The target is a HEAT repeat domain-containing protein from Micromonosporaceae.

Target sequence: MLRNAQGDYARSLKLMRDKDPQLSEDGFHLLTLIAADHIDELIQEYRRDGPHRYWLLELIAGAGSPRAFDVLAEALDHEEESYRSRAEGGLRALDTKEARRLLFERGRRTR

Starting antibody Fv, numbered sequentially along each chain: VH: QVQLQQSGAELVKPGASVKLSCKASGYDITKYRLYWVKQRPGQGLEWIGEIHTVLNIRNFNEKFKSKATLTVDKSSSTAYMQLSSLTSEDSAVYYCTRGMGLGYWGQGTLVTVSA VL: DIQMTQSPASLSVSVGETVTITCRASENIEDSLAWYQQKQGKSPQLLVYAADSLKDGVPSRFSGSGSGTQYSLKINSLQSEDFGSYYCQHYVFGLLTFGGGTKLEIK

The two are predicted to dock like this:
Amino acid sequence: MLRNAQGDYARSLKLMRDKDPQLSEDGFHLLTLIAADHIDELIQEYRRDGPHRYWLLELIAGAGSPRAFDVLAEALDHEEESYRSRAEGGLRALDTKEARRLLFERGRRTR
Amino acid sequence: QVQLQQSGAELVKPGASVKLSCKASGYDITKYRLYWVKQRPGQGLEWIGEIHTVLNIRNFNEKFKSKATLTVDKSSSTAYMQLSSLTSEDSAVYYCTRGMGLGYWGQGTLVTVSA
Amino acid sequence: DIQMTQSPASLSVSVGETVTITCRASENIEDSLAWYQQKQGKSPQLLVYAADSLKDGVPSRFSGSGSGTQYSLKINSLQSEDFGSYYCQHYVFGLLTFGGGTKLEIK
């Protein structure tokens, strides 16, 4: 099977969705390498609320893209601590004025 | 072939710390999550946490956030878990395992905490 | 966290009997469920992934089933080497959790 830049995302996502968890993790690893280039596609996939949603949040948070601000801000209110922690990490990595302000205010309000 | 070789048994006193090792061979330890699992004698399996080196991720079971510290040394292909402020509740076998299907397990390290 | 409730906690059975072990998740895990066998003094070994897919080399007397929040492992015609403990585990994101385990003792 031959690879190109467009095929790398689609193939890697399909692999991450494989029933076999070993192959699924291989797909996740491949997506970590291209996450910034495919941030909008990752956000769209995250919002479909599938079984790999947390891994998609990890990919989004790790990409370092300002386009992720809204989805990361939303995840700060997630019921699961893992999602809140990953969103906080992603927002800190963005390090924009808006991200810093949001984290400061949320820390004062929700603790 | 993937192998995870864990360090030997530990006998320690309450209040001490212990550092357990898990040496990976047959793959790049930085590319895949490594999980740590606790099993008390006669009890079930309990997830402690996970580490992903490339993504700089460390996720923990809430119960273990202040108990366990996870690190990886890339040059030796070895993962470490440090357990602090040991009590009798920490006496257990500790496993490292690779991958979400947990198809590759270390042989386990027995930690005995005894006054 | 997703809670996994496994039953029964223990079971005494004879060789040749059929055994069913159940696992309930606190929310829909969409078939992202694995079953493990752990023999005395050994590490756990994967039997089933994706709820119903047998790992290569696992005997066909083992079968997994279920969907949503309810899952089962069935062992047909139990053999003496099947003695040990069995665990369910979901592998959907973040905080992995194991079921409480089922100790299978041969009468």

The structures and binding effects described here, however plausible, were computed and not measured.

The first mutant, heavy Y32R and R33S with light E30Y, was predicted to bind worse than the starting design. Heavy R32 traded a hydrogen bond to target D26 for a salt bridge to E25, and light Y30 settled against target P51. Heavy R33 had lain against target F28 and W55 and paired with E58. Serine kept none of this, hydrogen-bonding to target R86 in a shifted pose. Losing the long, charged side chain may have been the main cost.

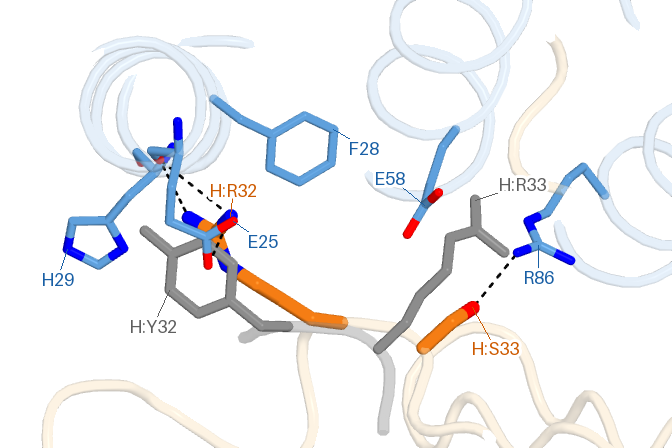
Heavy Y32R and R33S near target E25, F28, E58 and R86, with the old binder laid onto the new pose, old side chains gray, new ones orange and target residues blue. Dashes in these pictures mark polar contacts in a single prediction; the text follows the consensus of the predictions, so the two can differ.

The predicted effect of heavy R33L with light Y49I and Y91H on binding was strongly negative. No reliable pose emerged. Leucine could not have kept heavy R33's salt bridge, and the two light tyrosines had both touched target P21, but their shares of the loss could not be separated.

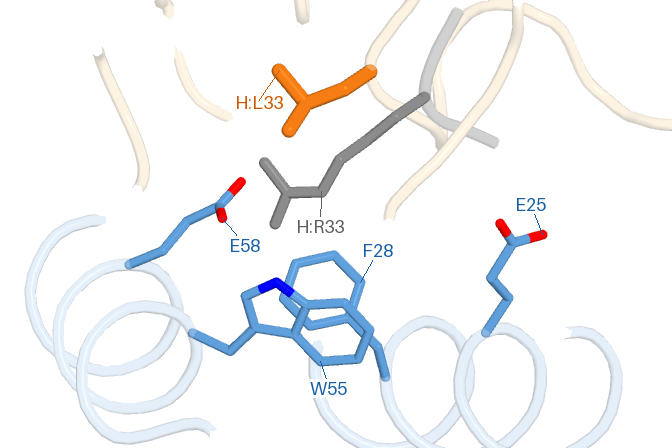
Heavy R33L with target E25, F28, W55 and E58.

Heavy Y32R and R33Y with light E30Y rendered the binder less potent in the prediction. Heavy R32 paired with target D26, and light Y30 lay against target G50 and P51. Heavy Y33 still reached target E25 and F28, but lost W55 and offered E58 only a neutral hydrogen bond. This again suggested that the charge at heavy 33 mattered.

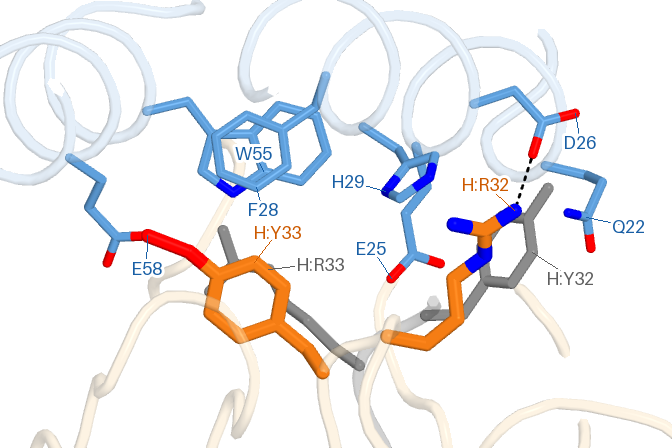
Heavy R33Y and Y32R with target E25, D26, F28, W55 and E58.

Against the working design, still the original, heavy G99K was predicted to leave a poorer binder. Glycine had only grazed target E25, whereas lysine touched Q22 and E25 and formed a salt bridge with D26. These gains did not explain the loss; perhaps the CDR-H3 loop needed glycine's flexibility.

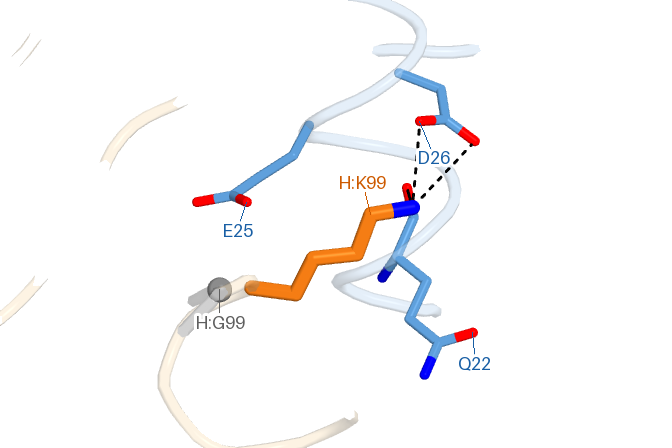
Heavy G99K with target Q22, E25 and D26.

The mutant combining heavy M100W with light E30Y and F93D was predicted to bind far better, and became the working design. Heavy M100 had touched target W55 and made a backbone hydrogen bond to E25. Tryptophan kept both and spread its broad ring over target P21, S24 and F28. Light Y30 covered target G50 and P51, while light D93 gave up phenylalanine's contacts with target H52 and W55 but kept Y54. Better packing plausibly helped, though no single mutation could be credited.

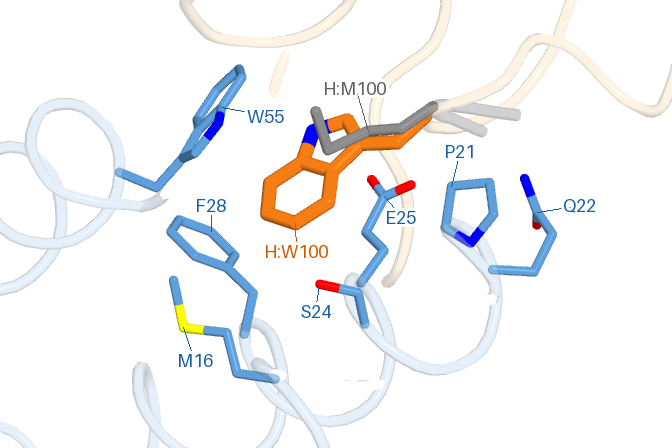
Heavy M100W with target P21, S24, E25, F28 and W55.

The modelled effect of heavy L55R on binding was negative. Arginine rested on target F28 and T32 as leucine had, and added a hydrogen bond to the backbone of E58. That bond may not have repaid the cost of placing a charge on a largely nonpolar patch.

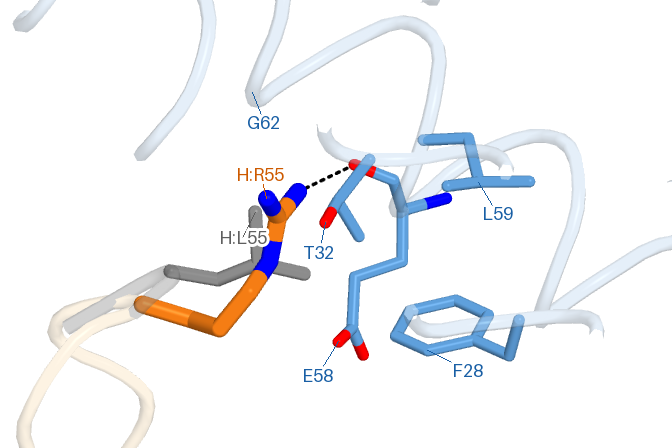
Heavy L55R with target F28, T32 and E58.

Heavy Y32R, now alone, rendered the binder more potent in the prediction and was carried forward. Tyrosine had touched target E25 and hydrogen-bonded to D26. Arginine formed salt bridges with both and hydrogen-bonded to the backbone of Q22, a natural match for this acidic stretch. The earlier losses involving Y32R therefore probably came from replacing heavy R33.

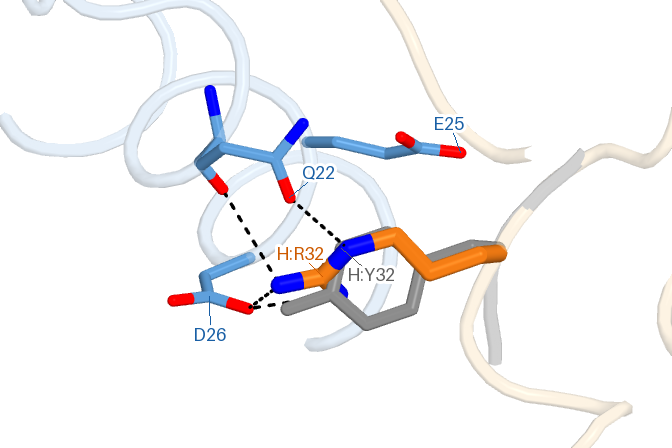
Heavy Y32R with target Q22, E25 and D26.

Against the working design, heavy K31S with light K55E and L95R was predicted to leave a much poorer binder. Heavy K31 had leaned on target H29 and light L95 on target S82, while light K55 had no stable contact. The mutant could not be placed with confidence, so the cause stayed unclear.

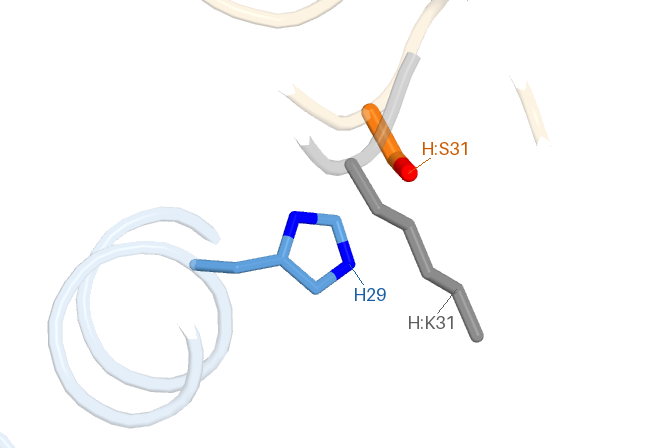
Heavy K31S with target H29, the mutant laid onto the earlier design's pose.

The light Y49R mutant was predicted to bind far worse. This framework tyrosine had lain across target K19, D20 and P21. Arginine still touched the latter two and gained a salt bridge to D20, and light D31 paired with target K19. The contacts did not account for so large a loss, but the aromatic ring may have suited the proline and its loop better than a flexible, charged chain.

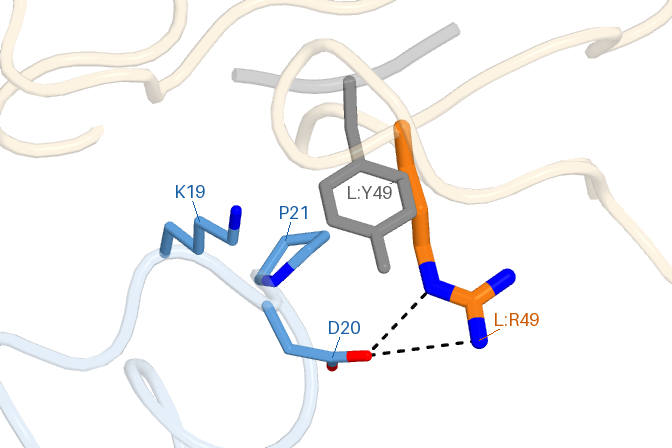
Light Y49R with target K19, D20 and P21.

The computed effect of heavy G103D with light S32M and Y91N on binding was positive, and all three entered the working design. Heavy D103 reached target Q22 and light M32 reached target P51, both from positions with no lasting contact before. Light N91 settled against target W55, which tyrosine had by then only brushed. Together these gains apparently outweighed losing the contact of heavy W100 with target P21 and the salt bridge from light D52 to target K19.

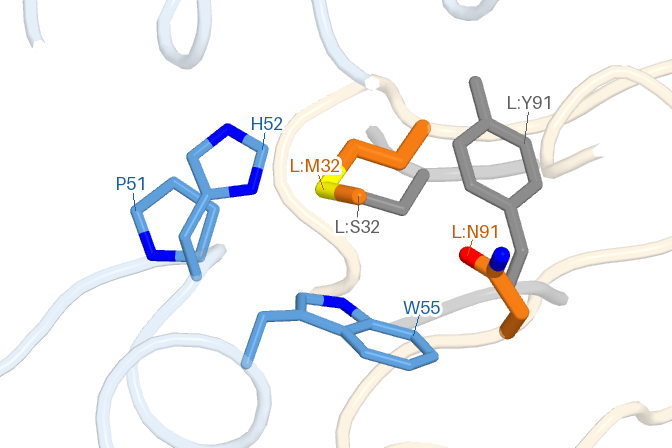
Light S32M and Y91N with target P51, H52 and W55.

Heavy G99A with light M32Y and Y49I rendered the binder far less potent in the prediction. Light Y32 reached beyond target P51 to R17, K19 and H52, but light I49 scarcely met target D20 and P21, and heavy A99 lost glycine's faint contact with target E25. The pose shifted, and heavy T30 and K31 let go of target H29. The result fitted the earlier losses at heavy 99 and light 49 without singling out either.

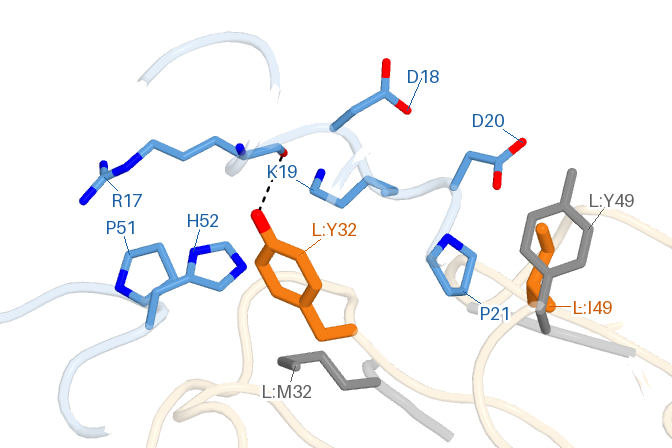
Light M32Y and Y49I with target R17, K19, D20, P21, P51 and H52.

Against the working design, heavy V54S was predicted to leave binding about unchanged, and it was not kept. Valine had only skimmed target H29 and T32, and serine skimmed H29, so this peripheral side chain probably contributed little.

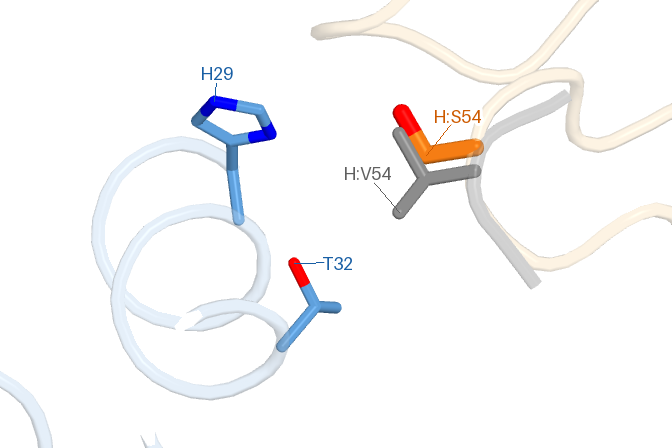
Heavy V54S with target H29 and T32.

The mutant with heavy V54A and L55F and light S53N was predicted to bind about as well, and the working design stood. Heavy A54 now rested on target T32. Heavy F55 kept T32 but exchanged target F28 and E58 for L59 and G62, seemingly an even trade in packing. Light 53 made no stable contact before or after.

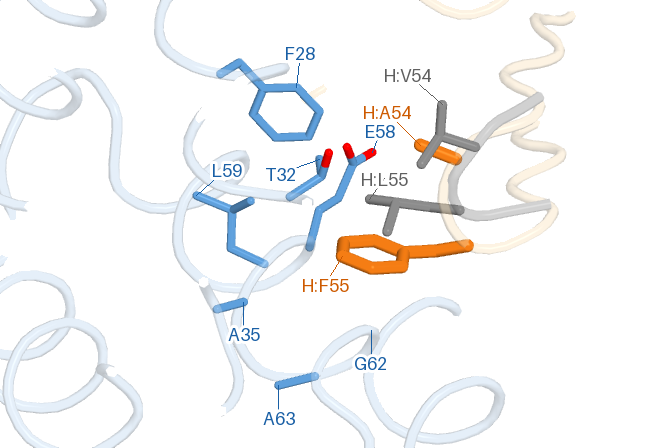
Heavy L55F and V54A with target F28, T32, E58, L59 and G62.

The predicted effect of heavy H52N and W100Y with light D93L on binding was negative. Heavy N52 loosened histidine's contact with target F28, and heavy Y100 lost target S24 and F28 while gaining P21 and H52. Light D93, which by now hydrogen-bonded to target Y83, gave way to a leucine that could not. Either the thinner cover on F28 or that missing bond could have contributed.

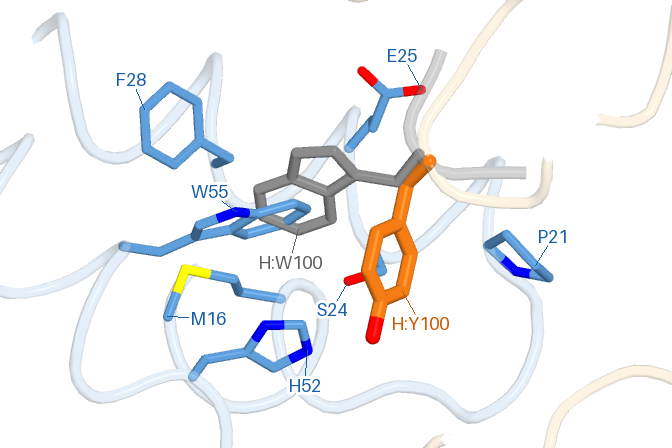
Heavy W100Y with target P21, S24, E25, F28, H52 and W55.

Heavy I57V and W100Q with light L95K rendered the binder neither more nor less potent in the prediction, and were not kept. Heavy V57 held target R86 but lost E58. Heavy Q100 held target E25 and W55 but lost S24 and F28. Salt bridges from light K95 to target E81 and from light D52 to target K19 may have compensated. In this combination, at least, tryptophan was dispensable.

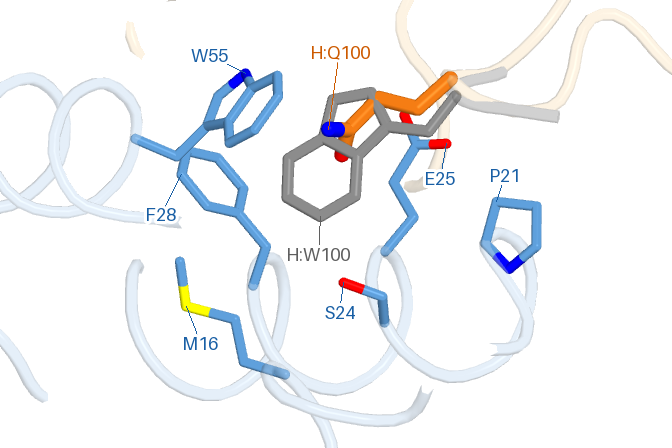
Heavy W100Q with target S24, E25, F28 and W55.

The best design overall carried heavy Y32R, M100W and G103D with light E30Y, S32M, Y91N and F93D. It had a confidently modelled interface and was predicted to bind far better than the start.

Its sequence was: VH: QVQLQQSGAELVKPGASVKLSCKASGYDITKRRLYWVKQRPGQGLEWIGEIHTVLNIRNFNEKFKSKATLTVDKSSSTAYMQLSSLTSEDSAVYYCTRGWGLDYWGQGTLVTVSA VL: DIQMTQSPASLSVSVGETVTITCRASENIYDMLAWYQQKQGKSPQLLVYAADSLKDGVPSRFSGSGSGTQYSLKINSLQSEDFGSYYCQHNVDGLLTFGGGTKLEIK

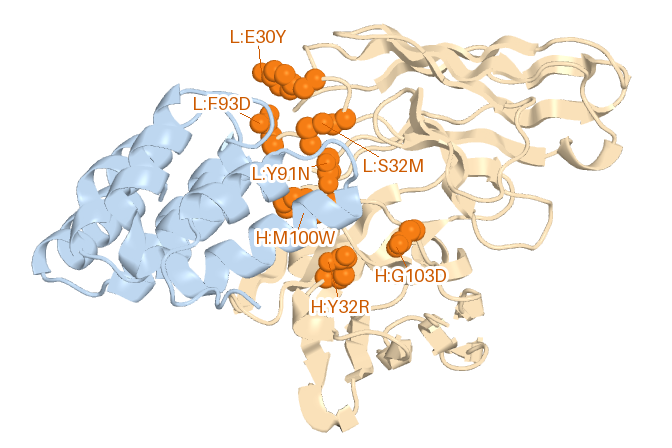
The whole final complex, with the target pale blue, the binder pale orange and side chains that differ from the start as orange spheres.

The predictions favored arginines facing the target's acidic residues: heavy 32 at E25 and D26 and, on evidence from combined mutations, heavy 33 at E58. They also favored tyrosine at light 49 over target D20 and P21, glycine at heavy 99, and a nonpolar side chain at heavy 55 near target T32. Heavy 54 tolerated smaller residues.

Other preferences emerged only in groups. These were tryptophan at heavy 100 against target F28 and W55, light Y30 and M32 around target P51, light N91 at target W55, light D93 near target Y83, and heavy D103 at target Q22.

The predictions argued against replacing heavy R33 or light Y49, and against adding positive charge indiscriminately. At heavy 55, heavy 99 and light 49, a basic residue gained a polar contact yet lowered predicted binding. Among the single mutations, added charge was favored only at heavy 32, where it met two neighboring acids on the target.